Scientist: How does a small protein grip a largely helical surface where aromatic and aliphatic side chains lie among charged ones? It has to cover the greasy patches without stranding a charge. That is the problem at this site on a lytic murein transglycosylase from Colwellia sp. PAMC 20917.

The target sequence is: MSQLSDREKLVASRIAYEAQWYDRAIFTLSKVGYLNDVDLRFPLAFADEITHSSGIYKINPAWAFAIARRESSFMADANSPAGAKGLMQVMPATAKHLQKRKVTNKRLMNAKDNIKLGTKYLKRLLDRHDGNQVLATAAYNAGPYRVRSWLKGLEPMPADIWIETIPYKETREYVKSVMAYQEIYQIKVGQDVSLFDQIFTMSIAQ

The starting design, a 71-residue minibinder, is: MRVRRYGFIRIREYRYDDGRIVRIFVFPADDGDIVYVIIRFSSPNNTRYIIVVVPARDLDDFLDELEDILR

Modelled complex:
């Protein structure tokens, strides 16, 4: 005889069914060999530094991971033709503005120092745009003055539509990539919210 | 099944009578040769995710197999 009540049996069966459904999907998908490639493509590189600095500046660490992944694929000594430096591709002029003094290339190529500067800059851009990270992401790539000019006289519109109207193809693709990468990193760091659902309900206005 | 777009993102959604929802997000990688597929399994008490990387040329076959699992 079962020692469980009929109600307890129904609850246990419901839990087993939900677990079995998810595990069945994983088992079937693993047969096609696609599951593990995501961990290689989206590493949690420099996780302690990124999480710590994001906590200090009160930004979502998944956003910082997405920026670093998009800017350098976590290459701490990255150097762009335009002069952007390090893991989060911080411009020397931006670093000077943030620190109120010149920052050496050696410090810009140091992952910890670069992450501090990059996350600080993300926070500044986020505050400039009243917490709108779509606008802040566009500004990280194109600069805040360009984004401000694109917003001048703008009637409110949904963010996903606004992204498609960005005049610079590079910035338009950059914003799309960072949003997609952030969704992946939000999952990897255990955040139970969808950025894509948030973007759908977000409005862009001057 | 519902198919929706958020600009660059394709979404498929399956709703079940017991309140379970499966949402599939499909978006291309930068180079266009691969596609990222995020599968979110939601029930009233639990949310789980599977993320896969699929060659772009295999996407339709992959989605057909996934639909067979979800049916």
């Amino acid at each position: 005889m079962s020692q469980l009540s009929d109600r307890e049996k129904l609850v246990a069966s419901r839990i087993a069914y939900e677990a079995q459904w998810y595990d069945r999907a994983i088992f079937t998908l693993s047969k096609v060999g696609y599951l593990n490639d995501v961990d290689l493509r989206f590493p949690l590189a420099f996780a302690d530094e990124i999480t710590h600095s994001s906590g200090i500046y009160k930004i979502n660490p998944a956003w910082a991971f997405a920026i670093a992944r998009r800017e350098s694929s976590f290459m701490a000594d990255a150097n762009s033709p335009a002069g952007a430096k390090g893991l989060m591709q911080v411009m020397p002029a931006t670093a000077k503005h943030l620190q109120k003094r010149k920052v050496t290339n050696k410090r810009l190529m140091n992952a910890k120092d670069n992450i501090k500067l990059g996350t600080k800059y993300l926070k500044r851009l986020l505050d400039r745009h009243d917490g709108n990270q779509v606008l802040a992401t566009a500004a990280y790539n194109a600069g805040p003055y360009r984004v401000r000019s694109w917003l001048k006289g703008l009637e409110p519109m949904p963010a996903d539509i606004w992204i498609e109207t960005i005049p610079y193809k590079e910035t338009r693709e950059y914003v799309k990539s960072v949003m997609a990468y952030q969704e992946i990193y939000q999952i990897k760091v255990g955040q139970d919210v969808s950025l894509f659902d948030q973007i759908f309900t977000m409005s862009i206005a001057q | 099944m519902r198919v929706r777009r958020y600009g660059f993102i394709r979404i498929r959604e399956y709703r079940y009578d017991d309140g379970r929802i499966v949402r599939i997000f499909v978006f291309p990688a930068d180079d266009g040769d691969i596609v990222y597929v995020i599968i979110r399994f939601s029930s009233p008490n639990n949310t789980r995710y599977i993320i896969v990387v699929v060659p772009a040329r295999d996407l339709d076959d992959f989605l057909d197999e996934l639909e067979d699992i979800l049916r």

Colleague: The structures are computed, not measured, as is every judgment that binding rises, falls or holds. Each mutant is built on the incumbent, the best design so far, and compared with it.

Scientist: Take Y6→R/R40→E. The binder's loop residue Y6 lies against target F200, and its strand residue R40 pairs with target D197. Should this mutant be expected to bind worse?

Colleague: No, it should bind better, and becomes the incumbent. R6 stays against F200 and adds a salt bridge to target D160, while E40 has no lasting partner. The new ion pair may offset the lost one, but neither replacement is tested alone.

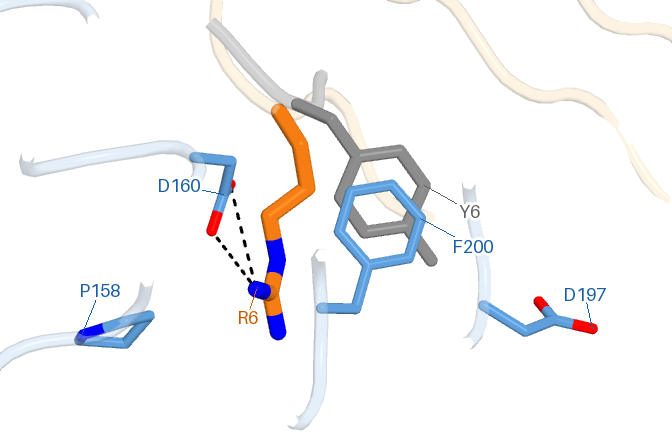
Y6→R near target D160, D197 and F200, with the old side chain gray, the new one orange and target residues blue. In every panel, a dashed line is a polar contact in that particular model; the text counts only contacts that most of the models share.

Scientist: Next is V52→A/V53→A/D68→E. On the binder's fourth strand, V52 grazes target N36 and V38, while V53 meets target L35 and R41, with a backbone hydrogen bond to L35. Helix residue D68 makes no stable contact. Is predicted binding up, down or flat?

Colleague: Up, and all three are kept. The binder shifts: A53 now bonds to the backbone of target Y34, binder D58 also hydrogen-bonds to Y34, and E68 stays free. Smaller side chains plausibly let the strand settle against this target loop.

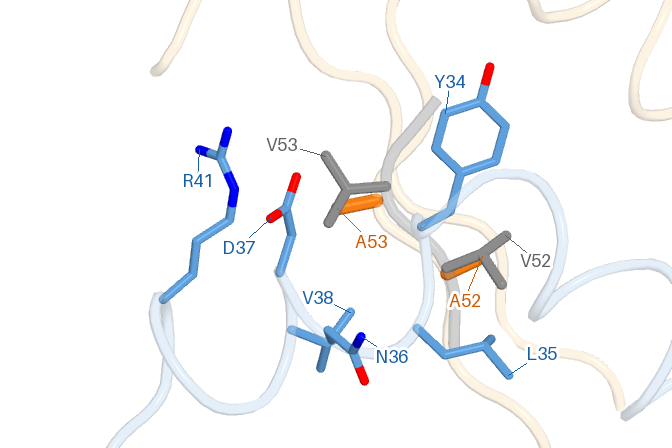
V52→A/V53→A beside target Y34, L35, V38 and R41.

Scientist: In the binder's loop, F8 rests on target K176, and I9 on target F196 and F200. True or false: F8→Q/I9→F strengthens predicted binding.

Colleague: False; it weakens, so the incumbent stays. Q8 still meets K176, but F9 reaches only F196. A polar residue at 8 or a poorly fitting ring at 9 could be responsible.

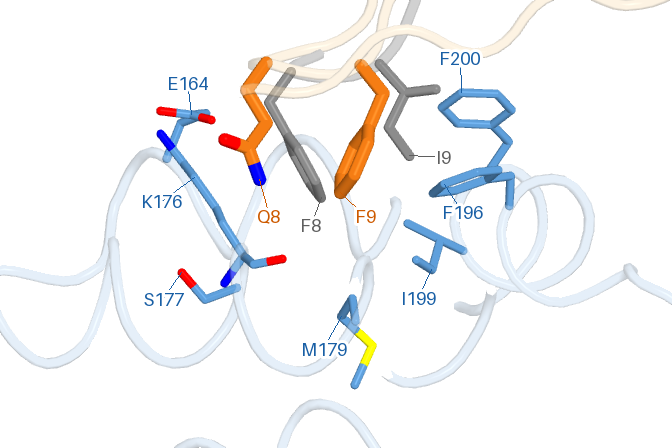
F8→Q/I9→F among target K176, F196, I199 and F200.

Scientist: Consider F8→N/V22→W/A53→R. Binder F8 touches target K176, strand residue V22 touches target W21, and A53 bonds to target Y34. Is this a weaker binder in the model?

Colleague: Yes, much weaker, and it is dropped. Those contacts persist, and N8 adds a hydrogen bond with target E164, but R53 sits close to target R41. Repulsion between the arginines is a likely contributor.

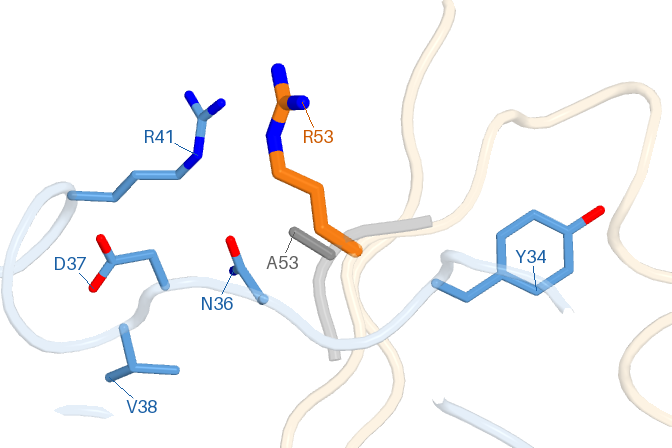
A53→R near target Y34, D37 and R41.

Scientist: Binder loop residue G7 skims target D160 and E164, and strand residue Y36 lies on target R41, F42 and I184. Is G7→R/Y36→M predicted to impair binding?

Colleague: No, to improve it, giving a new incumbent. R7 reaches target F200, M36 keeps F42 and I184, and binder D30 gains a salt bridge to target R69. Flexible methionine may fit this hydrophobic patch better, though the credit cannot be divided.

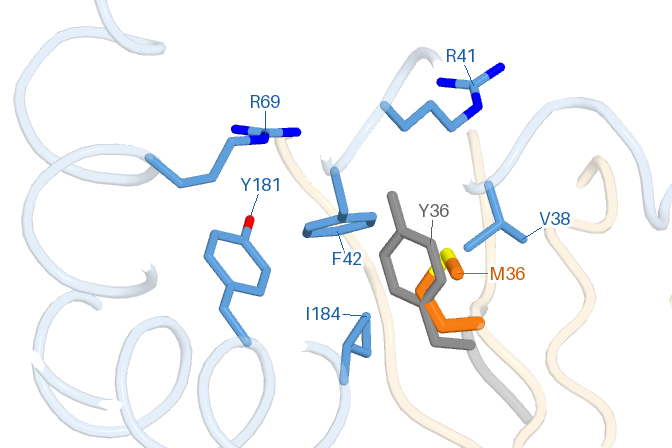
Y36→M among target R41, F42, R69 and I184.

Scientist: Binder R7 now leans on target F200, and strand residue R48 on target Y22. Should we expect R7→K/R48→K to bind worse?

Colleague: No, about the same, so the arginines stay. K48 still meets Y22, while K7 loses its contact. That suggests neither guanidinium group is essential.

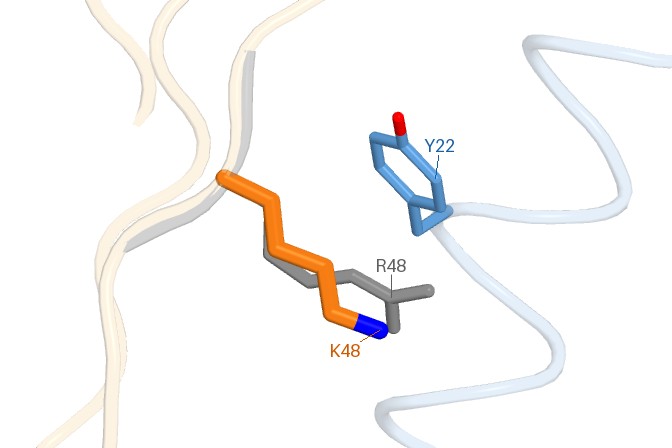
R48→K against target Y22.

Scientist: Binder loop residue A29 just brushes target Y181, as helix residue L70 does target W21. After A29→V/L70→F, is modelled binding up, down or flat?

Colleague: Far down, and neither is kept. Both larger residues press on their aromatic neighbours, but binder F25 and Y49 lose hold of target V193. Extra bulk may lever the binder away there.

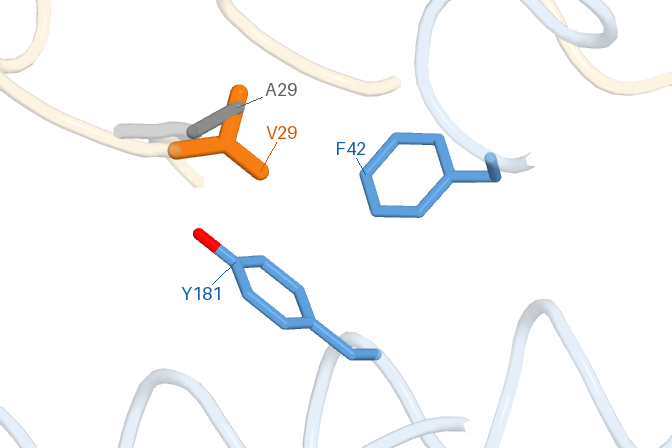
A29→V near target F42 and Y181.

Scientist: True or false: A29→V/F41→M strengthens computed binding. Binder A29 is at the edge of target Y181, and strand residue F41 covers target W21, Y22 and A25.

Colleague: False; it gets weaker, and the incumbent holds. M41 keeps the same neighbours, V29 again presses on Y181, and binder F25 again leaves target V193. The shared valine is suspect, though losing the ring at 41 may also matter.

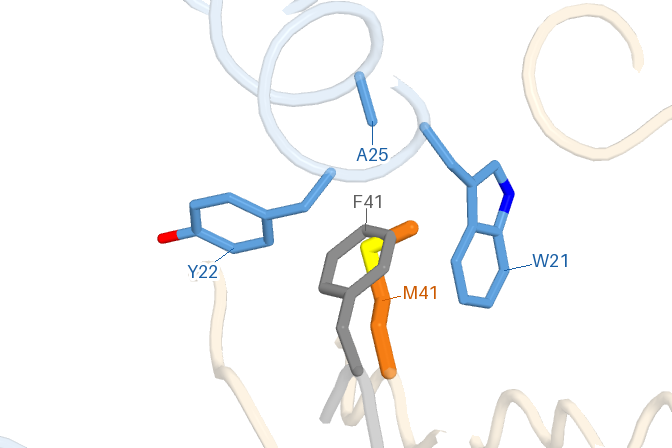
F41→M against target W21, Y22 and A25.

Scientist: Binder P55 ends the fourth strand against target Y34, and helix residue I69 sits on target A25, T28 and L29. Does P55→L/I69→V make a weaker predicted binder?

Colleague: Yes, far weaker, so it is set aside. L55 loses Y34, and V69 trades L29 for target R24. Proline may shape the backbone beside Y34, and valine may be too short to reach L29.

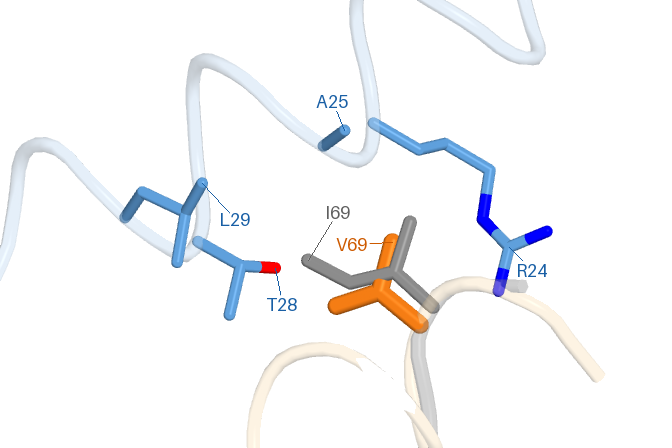
I69→V beside target R24, A25, T28 and L29.

Scientist: Now R7→G/R57→E/F62→I. Binder R7 touches target F200; in the binder's helix, R57 has no regular partner and F62 spans target L29, V32 and Y34. Is binding expected to suffer?

Colleague: Yes, it is, and the incumbent remains. G7 only skims target E164, E57 stays free, and I62 retains just Y34. Uncovering L29 and V32 is a plausible cost, though not an isolated one.

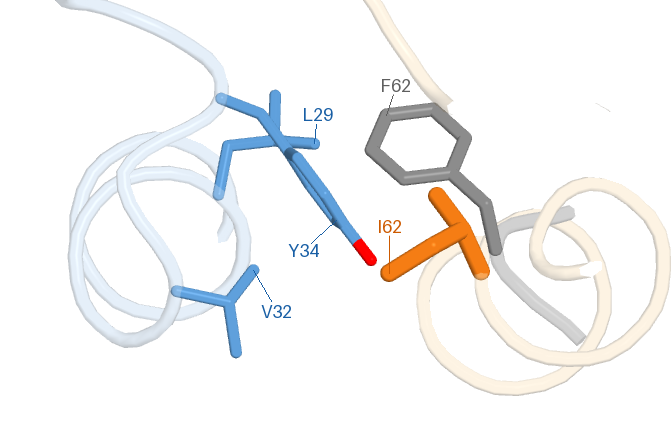
F62→I facing target L29, V32 and Y34.

Scientist: In that same binder helix, E65 lightly touches target T28 and V32, and L66 target L29. Should E65→K/L66→R be expected to bind worse?

Colleague: Yes, far worse, so it is discarded. Neither new residue holds a target contact. Such faint lost contacts hardly explain the drop; perhaps L66 helps seat the helix within the binder.

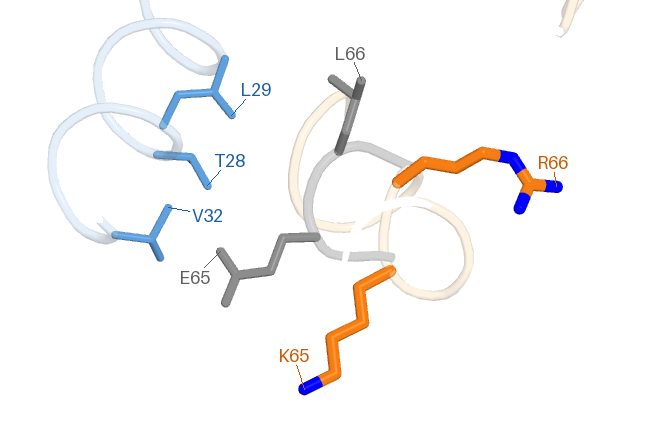
E65→K/L66→R near target T28, L29 and V32.

Scientist: Binder R6 by now rests on target E164, strand residue I51 on target V38 and I187, and A52 grazes target Y34, L35 and V38. With R6→V/I51→R/A52→E, is the prediction up, down or flat?

Colleague: Sharply down, and the mutant is dropped. It has no reliable placement on the target, so its contacts are unknown. Forcing charges into a hydrophobic patch is the likeliest cause.

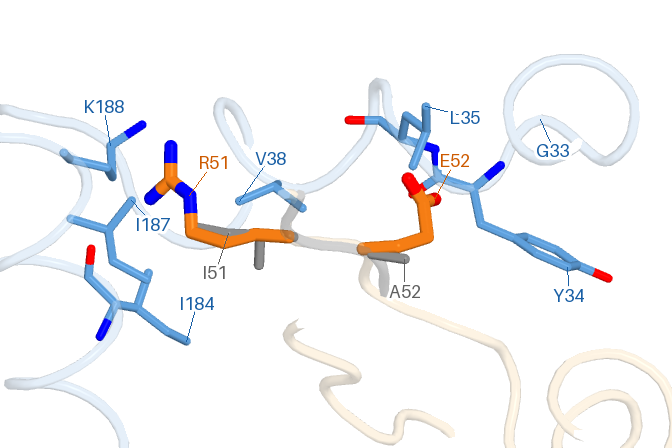
I51→R/A52→E, laid onto the incumbent's pose, near target L35, V38, I184 and I187.

Scientist: Binder I11, on the first strand, contacts target F200, and P55 contacts target Y34. True or false: I11→V/P55→I strengthens modelled binding.

Colleague: False; it is far weaker and is not kept. Again the model cannot place the binder with confidence. Both mutants lacking P55 fare badly, hinting that its rigid ring matters, though each carries another replacement.

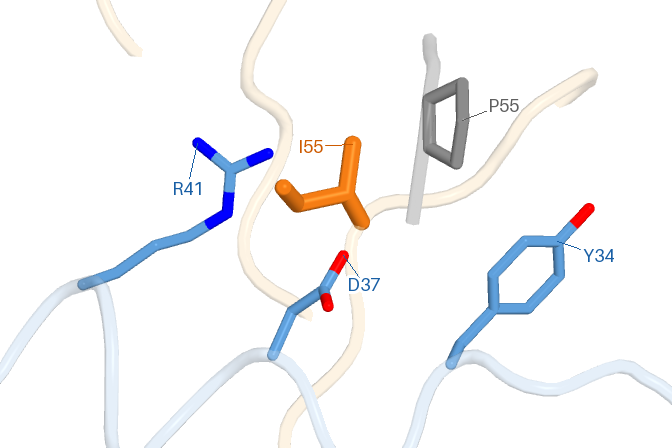
P55→I, laid onto the incumbent's pose, near target Y34, D37 and R41.

Scientist: Take F8→I/R48→Y/Y49→N. Binder F8 touches target K176 and I199, and R48 target Y22. Binder Y49 lies along target I187, D192 and V193, hydrogen-bonding to V193's backbone and, through its own backbone, to Y22. Is this predicted to be a weaker binder?

Colleague: Yes, much weaker, leaving the incumbent in place. I8 loses I199, Y48 keeps Y22, and N49 retains only I187. Asparagine is probably too short to replace tyrosine's packing and hydrogen bonding.

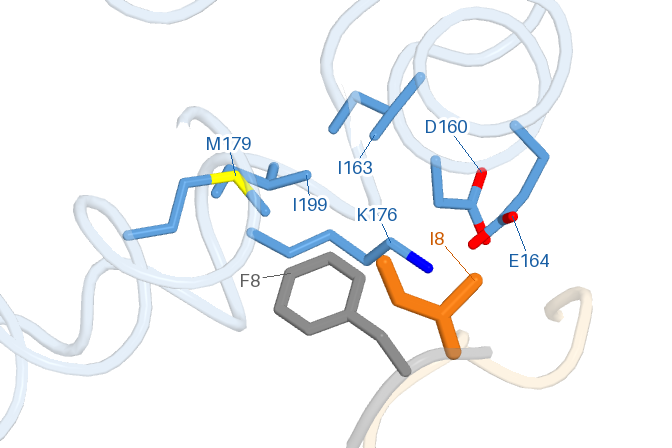
F8→I among target I163, K176, M179 and I199.

Scientist: Binder loop residue V3 grazes target I161, while F8 sits on target K176 and I199. Does V3→I/F8→W impair computed binding?

Colleague: No, it is left essentially intact, and the incumbent stands. I3 has no lasting contact, and W8 keeps both partners. An aromatic ring seems to suit position 8, since the mutants carrying Q, N or I there all lose, albeit alongside other replacements.

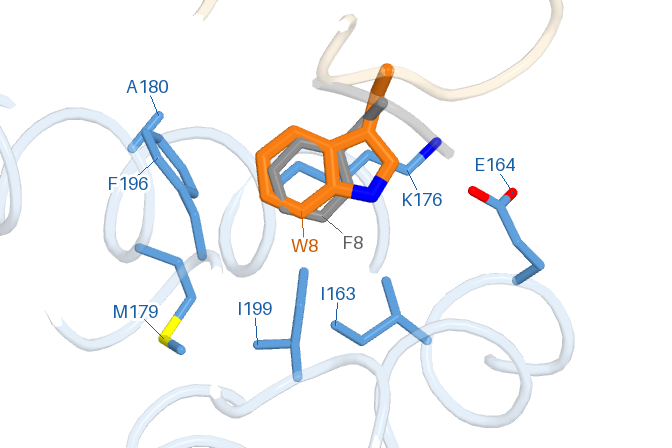
F8→W among target K176, M179, F196 and I199.

Scientist: Binder I9 sits against target F196, and L66 brushes target L29. Should I9→K/L66→Q be expected to bind worse?

Colleague: Yes, far worse, so it is not kept. K9 scarcely reaches F196, and Q66 loses its contact. Both positions probably prefer nonpolar side chains, which also fits the mutant carrying R66.

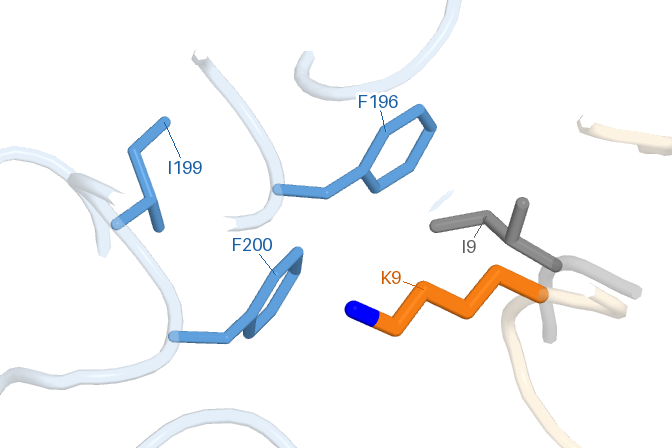
I9→K near target F196, I199 and F200.

Scientist: Which design is best overall?

Colleague: The one carrying Y6→R/G7→R/Y36→M/R40→E/V52→A/V53→A/D68→E. It has a confidently modelled interface and is predicted to bind far better than the start.

Its sequence is: MRVRRRRFIRIREYRYDDGRIVRIFVFPADDGDIVMVIIEFSSPNNTRYIIAAVPARDLDDFLDELEEILR

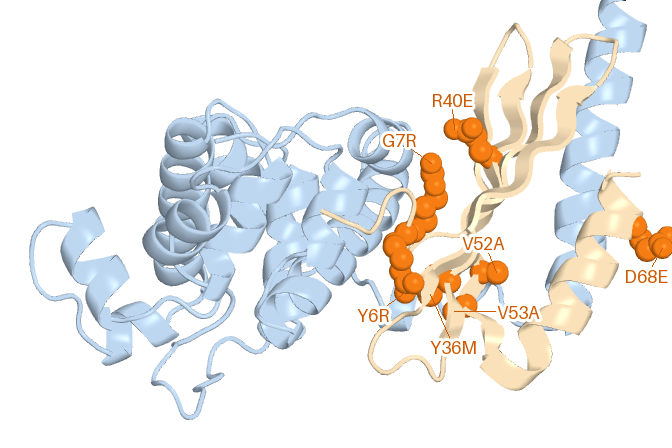
The whole final complex, with the target pale blue, the binder pale orange and side chains that differ from the start as orange spheres.

Scientist: What does this target want from a binder?

Colleague: The predictions favor broad, well-fitted hydrophobic coverage, although no replacement is tested alone. Binder F41, I50, F62 and I69 cover the target helix from W21 to V32. M36 and I51 supply nonpolar chains for target V38, F42, I184 and I187, and Y49 reaches target V193. An aromatic at binder position 8 and isoleucine at 9 suit target K176, I199 and F196. Near target Y34, small residues at binder positions 52 and 53 and proline at 55 are favored. Salt bridges from binder R23 and D30 to target D197 and R69 complete the interface, while positions 7 and 48 appear to accept arginine or lysine.

The predictions argue against extra bulk at binder position 29, smaller residues at 49, 62 or 69, charged or polar ones at 9, 51, 52 or 66, and a positive charge at 53 facing target R41.